Client: My starting design is an antibody Fv against a possible sterol transfer protein from Rhodococcus. How does it sit?

Target: MTKQLLSEEWIKEYGELWNTTPETTEGTSDLTVTIVYRVAEDTDNRRAQINLENGEVVYAGAVQEDKEPDFTLTAKLDVWRQFADGKLRAQRAIMMKKLKFDGPLMVALSHLSGLEAALGLFGRVTETEWS

Starting design: VH: QVQLQQSDAELVKPGASVKISCKASGYTFTFSPIHWVKQKPEQGLEWIGYILRLSGITKYNEKFKGKATLTADKSSSTAYMQLNSLTSEDSAVYFCKMNIRKYWGQGTTLTVSS VL: DIVMTQSQKFMSTSLGNRVSVTCKASQNIDSYLAWFQQKPGQSPKTLIYSASKRLSGVPDRFTGSGSGTDFTLTINNVQSEDLAEYFCQQLSTLPFTFGGGTKLEIK

Co-folded model of the target and the binder:
């Protein structure tokens, strides 16, 4: 059974994987933030949110409309697949305008290895539907 | 106030199977995996594996593949570890832990005796 | 598997002293190291995560240090309730292996 990228089932497994992955949990261990992922130019308006407390996911689900997230990452579907396949790095994707990054840049740069691990987790969620 | 309550101690015969439970109470975080750990006094602590409670995905220490089977009941906040083909080497205290950093169950003593 | 070595199996000290428990990894684990305390007859209790970050509610006399392969748990002003065994665990690479433990006795 496949899960659409950023669907409720997809983002729940993503959050659980985050919490078993030292590169994400320890690489963001001093962050208490909200992150929204979005597919750009998407007829299905695919988006999802995770909330971190000290590097651990405590919420993974639909975007919470009552407050603005700390970070929003927006990319086309094929770009998300490139992150999942390990074929694209965040800094390069931002420079090439393939990844739109909204949020405090200094915080992202100080946790770059953790955020790169977060993008790599897109490839570890099982049975992802990329269409 | 988080508490992981494990099932009671077990005395079983060699060759049998046992299923140890780990139930969370007072805890609302649904995204924390359940890890299992074996402790023998002379052999220390060994990590057995984890289960992602919502997805049912498991990972095992290679040493315990075929020995342990990890499952979870999404509706009851309970994780389980089944141990098969028991021998005296399986006699130990078994712990569950939630959130790799914080919460340990009280332990379940397994005694395998002929 | 990454081998975690605690070279001192037993340590003895007096109330108020400072002790250091060491833990060495067989390969680089960055800062992906936790310290646990286990009192006789009890479950382990997490003290330190990420090598140096104290869990909420843990007294500040417990400090963790190190990165890479060499790690230290330091207990300042040792109290009678610190009588326990102390374990490290690496959280870098599956399987998440533990050190052999260091038993602290208080004279």
């Amino acid at each position: 059974m496949t899960k659409q990228l950023l669907s409720e089932e997809w983002i729940k497994e993503y959050g659980e994987l985050w919490n078993t992955t030292p590169e994400t949990t320890e690489g963001t261990s001093d962050l208490t933030v909200t992150i929204v992922y979005r597919v750009a130019e998407d007829t299905d308006n695919r988006r999802a949110q995770i909330n971190l407390e000290n590097g651990e996911v405590v919420y993974a689900g639909a975007v919470q409309e009552d407050k603005e997230p700390d970070f929003t990452l927006t990319a086309k579907l094929d770009v998300w697949r490139q992150f999942a396949d390990g074929k694209l790095r965040a800094q390069r994707a931002i420079m090439m305008k393939k990844l739109k990054f909204d949020g405090p840049l200094m915080v992202a740069l100080s946790h770059l290895s953790g955020l790169e691990a977060a993008l790599g987790l897109f490839g570890r969620v099982t049975e992802t539907e990329w269409s | 106030q988080v508490q992981l309550q494990q099932s009671d101690a077990e005395l079983v015969k060699p060759g049998a199977s046992v299923k140890i439970s780990c139930k969370a109470s007072g805890y609302t975080f649904t995204f924390s995996p359940i890890h299992w750990v074996k402790q023998k006094p002379e052999q220390g602590l060994e990590w057995i594996g984890y289960i992602l409670r919502l997805s049912g995905i498991t990972k095992y220490n290679e040493k315990f593949k075929g020995k342990a089977t990890l499952t979870a009941d999404k509706s009851s906040s309970t994780a389980y570890m089944q141990l098969n083909s028991l021998t005296s080497e399986d006699s130990a205290v078994y712990f569950c832990k939630m959130n790799i950093r914080k919460y340990w169950g009280q332990g379940t003593t397994l005694t395998v005796s002929s | 598997d990454i081998v975690m070595t605690q070279s001192q199996k037993f340590m003895s000290t007096s109330l108020g002293n400072r002790v250091s428990v060491t833990c060495k990894a067989s390969q680089n684990i960055d800062s992906y190291l936790a310290w646990f305390q286990q009192k006789p007859g009890q479950s382990p209790k997490t003290l330190i995560y990420s090598a140096s970050k104290r869990l909420s509610g843990v007294p500040d006399r417990f400090t963790g240090s190190g990165s890479g392969t060499d790690f230290t748990l330091t207990i300042n002003n040792v109290q009678s309730e610190d009588l326990a065994e102390y374990f490290c665990q690496q959280l870098s690479t599956l399987p998440f292996t533990f050190g052999g433990g260091t038993k602290l006795e208080i004279k």

Consultant: Numbering runs sequentially along each chain. Heavy CDR-H1 and CDR-H2 lie along the target's helix around K12 to T20, with heavy F31 also reaching the strand from V57 to A60. Heavy R101 forms salt bridges with target E26 and E56, and the light chain meets target E26 and S29. Every structure and effect here comes from computer prediction, with no experiment to confirm it.

Client: The first step is heavy Y50S. The tyrosine rests against target T20.

Consultant: That is a much poorer predicted binder. The model finds no reliable placement for it, perhaps because serine is too small to fill the space against T20.

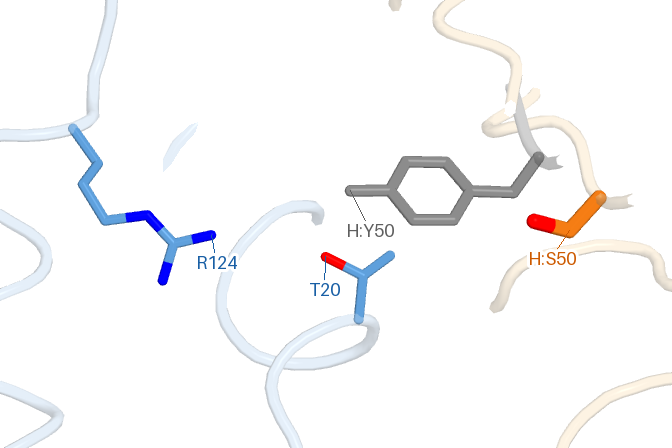
Heavy Y50S near target T20 and R124, with the old side chain gray, the new one orange and target residues blue. In every panel, a dashed line is a polar contact in that particular model; some don't hold up in repeat predictions, and the text doesn't count them.

Client: What about heavy L52R, where leucine lies against target E16 and L17?

Consultant: The predicted binder is poorer, and its position becomes uncertain. Although E16 is acidic, a long, charged arginine probably suits the nonpolar contact with L17 badly.

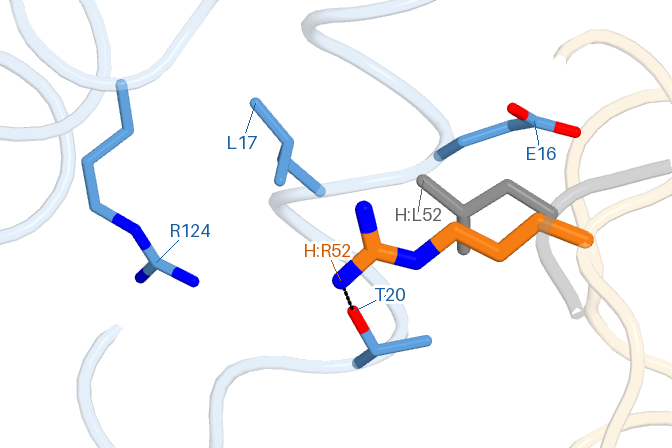
Heavy L52R with target E16, L17, T20 and R124.

Client: Heavy T28 has no consistent contact with the target. What does T28N do?

Consultant: It gives a better predicted binder and becomes the baseline. Asparagine makes no lasting contact either, and heavy R101 loses its salt bridge to target E26, so the contacts leave the gain unexplained.

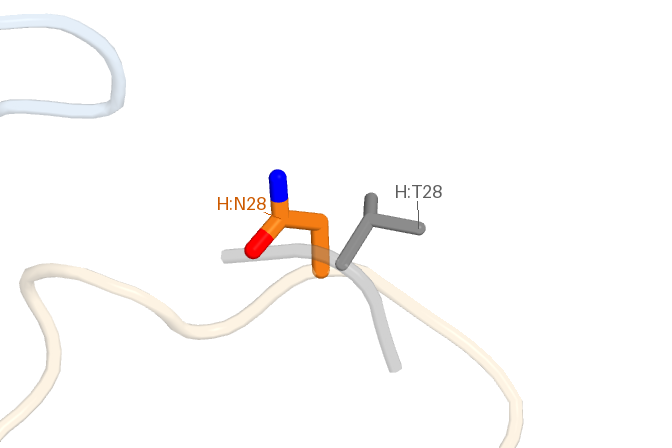
Heavy T28N, with no target residue close enough to draw.

Client: Next is heavy T30D, at a threonine that only grazes target E16.

Consultant: This is a better predicted binder, so the swap joins the baseline. Aspartate grazes E16 just as threonine does, which offers no clear reason.

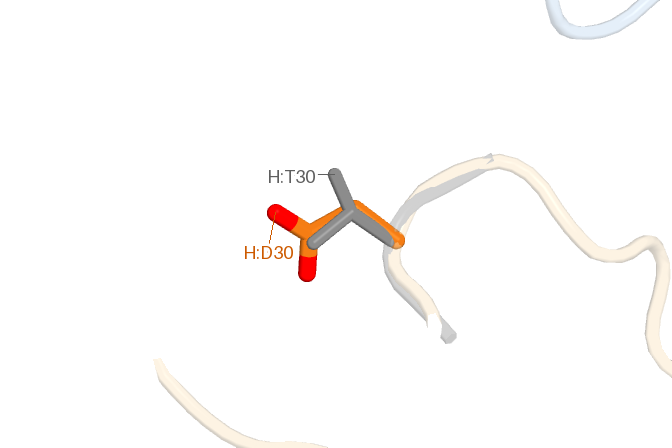
Heavy T30D, with no target residue near enough to show.

Client: And heavy I57V? The isoleucine leans on target E13.

Consultant: A poorer predicted binder results, and the baseline stays. Valine only brushes target E13 and T126. Heavy H35 gains a hydrogen bond to target T20, but that apparently fails to offset the shorter side chain.

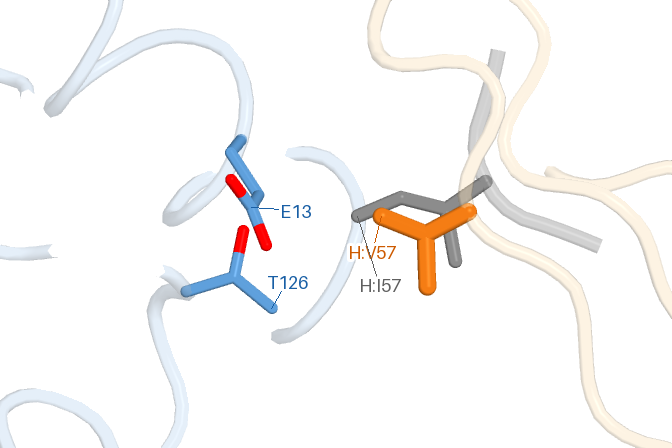
Heavy I57V with target E13 and T126.

Client: Suppose heavy I57V comes with heavy I100L, light L55H and light F96Q. Of the old residues, only I57 holds a contact, with target E13.

Consultant: Together they make a much better predicted binder, and all four enter the baseline. Heavy L100 now nestles against target N19, T25 and E56, while heavy V57 keeps the E13 contact. Light H55 and Q96 make no stable contact. Heavy S32 replaces heavy N99 as a hydrogen-bond partner of target E56. The leucine's new packing is a plausible contributor, but this step cannot credit any one swap.

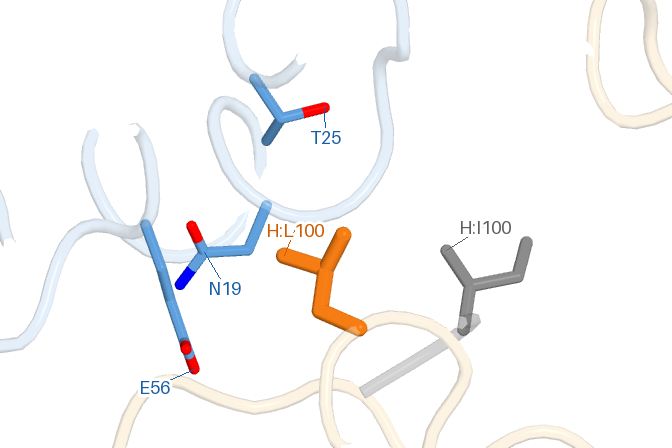
Heavy I100L with target N19, T25 and E56.

Client: Heavy S55 touches target E13 and hydrogen-bonds to E16 through both backbone and side chain. What happens with S55Y?

Consultant: The design becomes a much poorer predicted binder, with no dependable docking. Tyrosine likely crowds the helix and cannot put its hydroxyl where serine does.

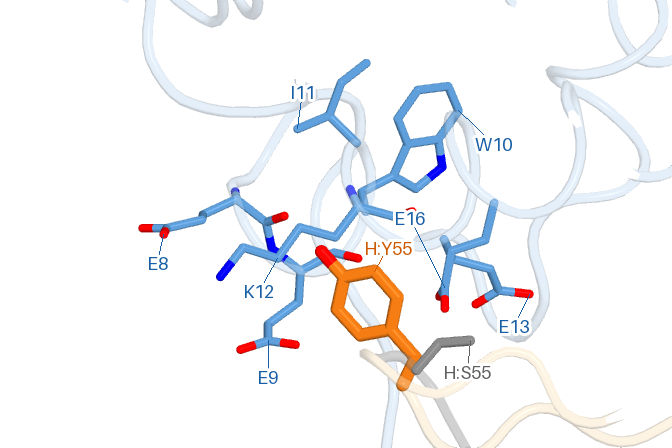
Heavy S55Y laid onto the earlier design's pose, with target E8 through E13 and E16.

Client: How about heavy S32R, replacing the serine that hydrogen-bonds to target E56?

Consultant: It is a much poorer predicted binder. Arginine does press against E56 and form a salt bridge, and heavy K102 gains one too. However, heavy L100 loses target N19, and heavy R101 no longer packs against E56. The extra bulk seems to disturb its neighbours more than the charge pairing helps.

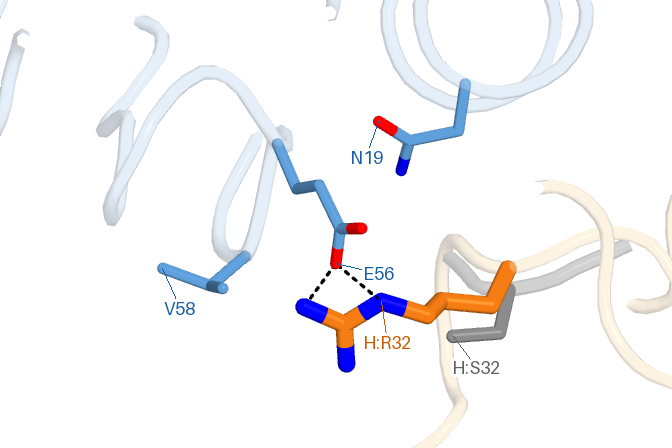
Heavy S32R with target N19, E56 and V58.

Client: Heavy L54 lies against target E16 and hydrogen-bonds to it through the backbone. What of L54D?

Consultant: That swap yields a much poorer predicted binder. Aspartate puts a negative charge beside E16, and repulsion probably unsettles the loop: heavy R53 loses its backbone bond to E16, and heavy L52 loses target L17.

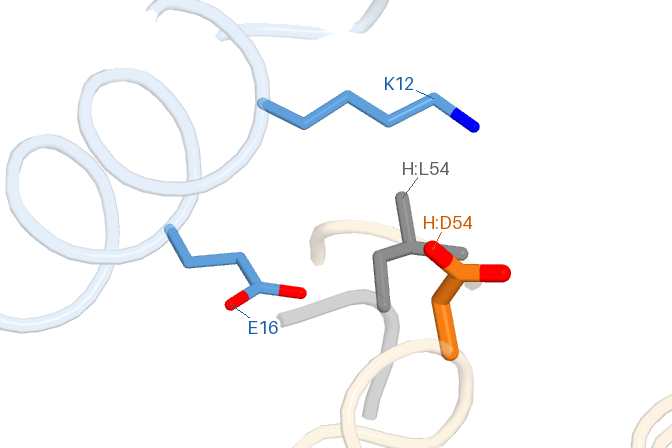
Heavy L54D with target K12 and E16.

Client: Now take heavy N28D, S32G and L54I with light L91Q. Heavy N28 skims target V58, heavy S32 and L54 hold target E56 and E16, and light L91 skims target P22.

Consultant: The combination is a much poorer predicted binder. Heavy I54 keeps the E16 contacts and adds K12, and light Q91 still skims P22. Heavy D28 has no regular contact, while heavy G32 gives up the E56 bond and just brushes target N19. That lost bond may matter, but no swap is isolated.

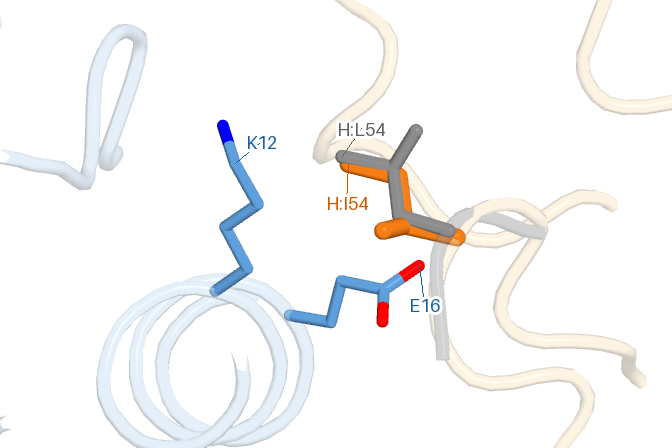
Heavy L54I with target K12 and E16.

Client: What about heavy F31M, Y50L, L54K and V57S? F31 contacts target K12, G15 and V57 to A60, with a backbone bond to N19. The others meet target T20, E16 and E13, respectively.

Consultant: This set makes a much poorer predicted binder, and the antibody shifts. Heavy M31 keeps the N19 bond but otherwise reaches only target G15, E16 and V57. Heavy L50 hardly meets T20, heavy S57 loses E13, and heavy K54 sits near the like-charged target K12. Thinner packing and repulsion could both contribute.

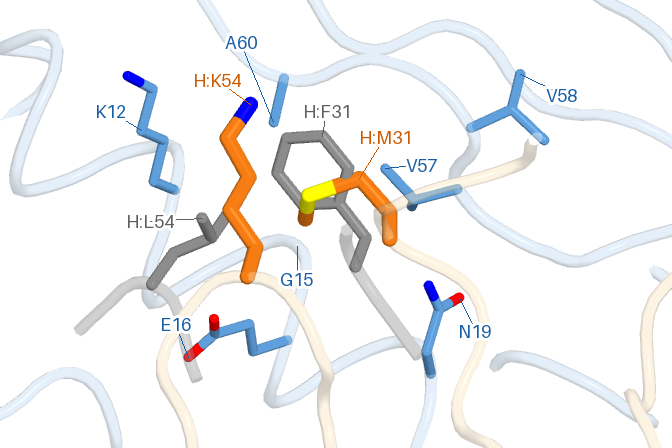
Heavy F31M and L54K with target K12, G15, E16, N19, V57, V58 and A60.

Client: Light Q96 has no stable target contact. How does Q96R fare?

Consultant: It comes out a poorer predicted binder. Arginine hydrogen-bonds to the backbone of target T20, and the heavy chain gains some contacts. But heavy F31 loses target G15, heavy L100 loses N19, and heavy S32 loses E56, suggesting an unfavourable rearrangement.

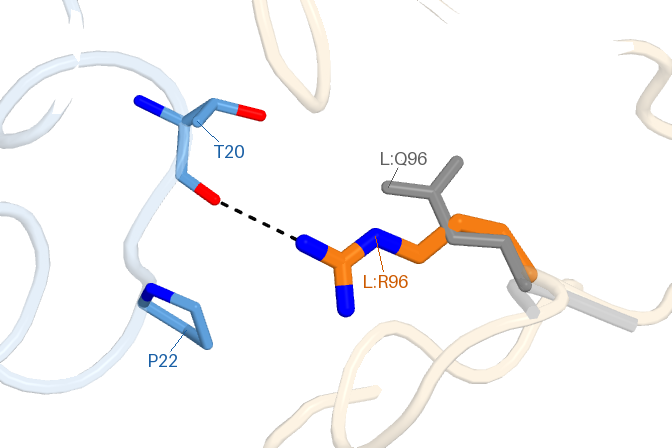
Light Q96R with target T20 and P22.

Client: And light L91V, where leucine just brushes target P22?

Consultant: The variant is a poorer predicted binder. Valine makes only glancing contact with target P22 and E26, and heavy S32 loses its bond to target E56, so the cost may be indirect.

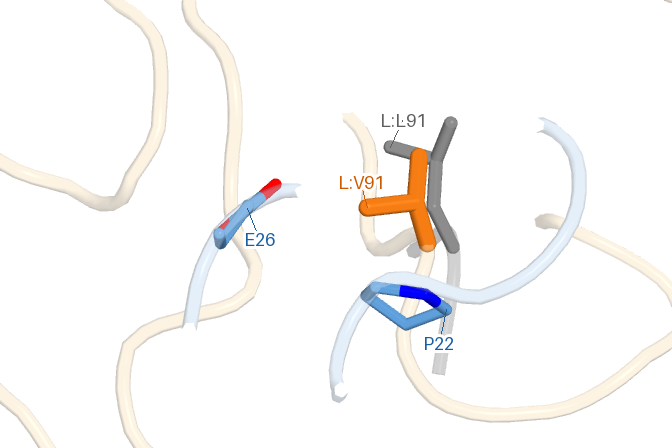
Light L91V with target P22 and E26.

Client: Heavy L100 sits against target N19, T25 and E56. What does L100T change?

Consultant: It leaves a poorer predicted binder. Threonine keeps N19 and E56 but loses T25, which suggests that leucine's longer nonpolar side chain fills this space better.

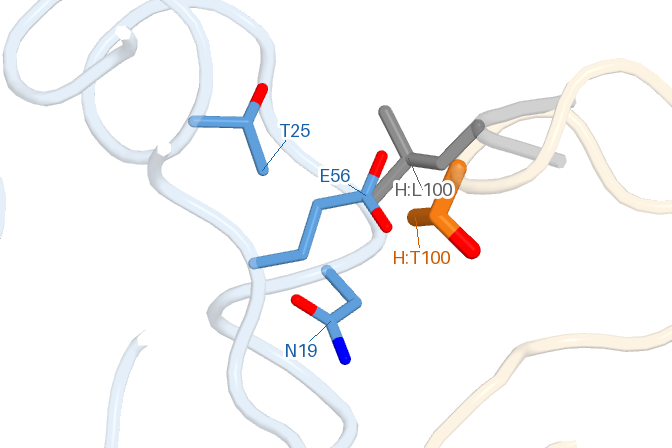
Heavy L100T with target N19, T25 and E56.

Client: Consider heavy Y27K, at a tyrosine on the fringe of target E53.

Consultant: As a predicted binder it is about equal, and the baseline stands. Lysine forms no lasting contact despite the nearby acid, so this edge probably contributes little.

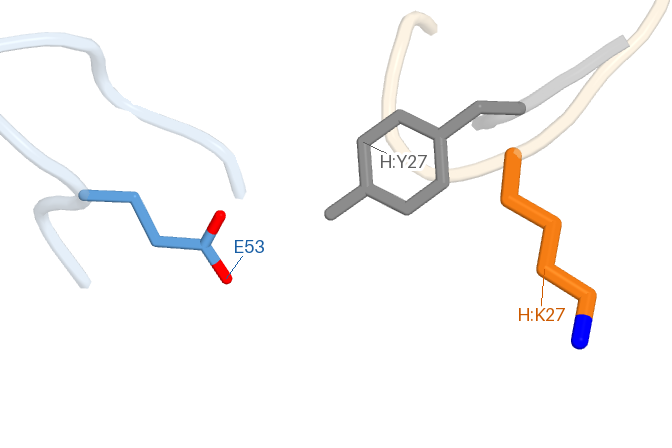
Heavy Y27K with target E53.

Client: What if heavy F31L, P33R, L52F and L100F come together? F31 spans the target's helix and strand, P33 meets N19 and T20, L52 meets E16 and L17, and L100 meets N19, T25 and E56.

Consultant: The result is a much poorer predicted binder that the model cannot place with confidence. Shrinking one central side chain while enlarging three others probably spoils the fit, though the blame cannot be divided.

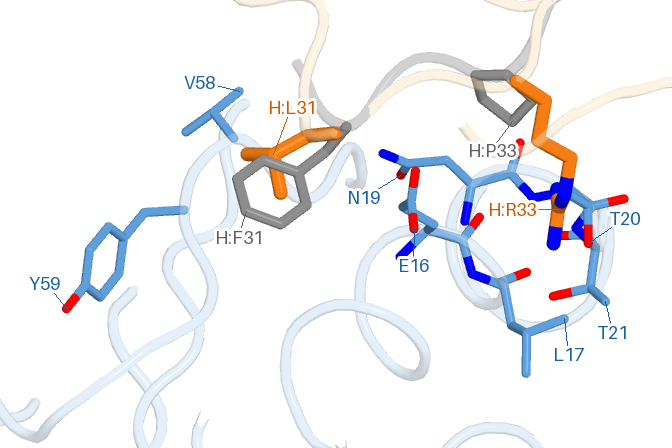
Heavy F31L and P33R laid onto the earlier design's pose, with target E16, L17, N19, T20, T21, V58 and Y59.

Client: Light Y32 rests against target P22, E23 and E26. What about Y32R?

Consultant: It is neither a better nor a poorer predicted binder, so tyrosine stays. Arginine still lies against P22 and E26 and forms salt bridges with E23 and E26, but light S50 loses its hydrogen bond to E26. The gains and losses may cancel.

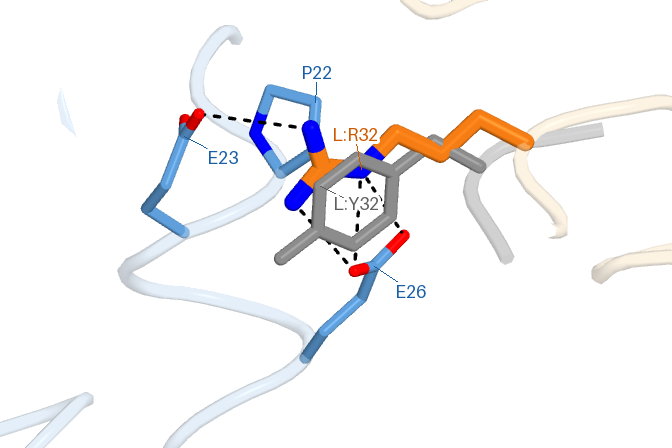
Light Y32R with target P22, E23 and E26.

Client: Which design is best overall?

Consultant: The baseline from step six, carrying heavy T28N, T30D, I57V and I100L with light L55H and F96Q. It is a much better predicted binder than the start, with a confidently modelled interface.

Final design: VH: QVQLQQSDAELVKPGASVKISCKASGYNFDFSPIHWVKQKPEQGLEWIGYILRLSGVTKYNEKFKGKATLTADKSSSTAYMQLNSLTSEDSAVYFCKMNLRKYWGQGTTLTVSS VL: DIVMTQSQKFMSTSLGNRVSVTCKASQNIDSYLAWFQQKPGQSPKTLIYSASKRHSGVPDRFTGSGSGTDFTLTINNVQSEDLAEYFCQQLSTLPQTFGGGTKLEIK

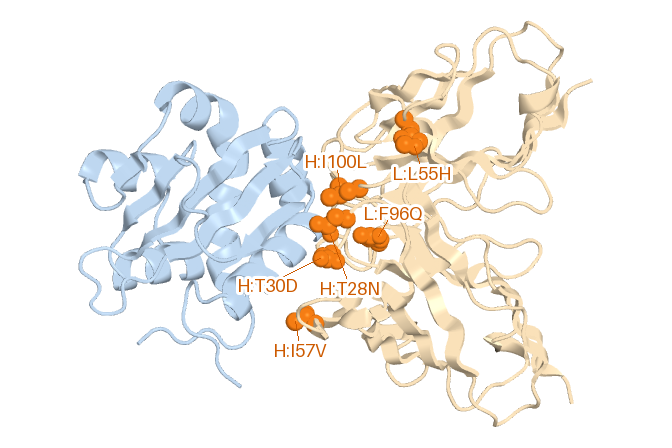
The whole final complex, with the target pale blue, the binder pale orange and side chains that differ from the start as orange spheres.

Client: So what does this target want from a binder?

Consultant: The predictions favor close packing along its helix and the neighbouring strand. The best design has aromatic heavy F31 spanning both, compact heavy P33 against target N19 and T20, and large heavy Y50 against T20. Leucine suits heavy 52 and 54 around target E16, and heavy 100 between target N19, T25 and E56. Small serines at heavy 32 and 55 hydrogen-bond to target E56 and E16, while heavy R101 pairs with E56. Light 32 accepts tyrosine or arginine.

They disfavor bulk in place of those serines, smaller side chains at heavy 50 and 100 or light 91, and charge at heavy 54, where target K12 and E16 present both signs. Although the site is acidic, arginine at heavy 32, heavy 52 or light 96 lowers predicted binding, so fit appears to matter more than added positive charge.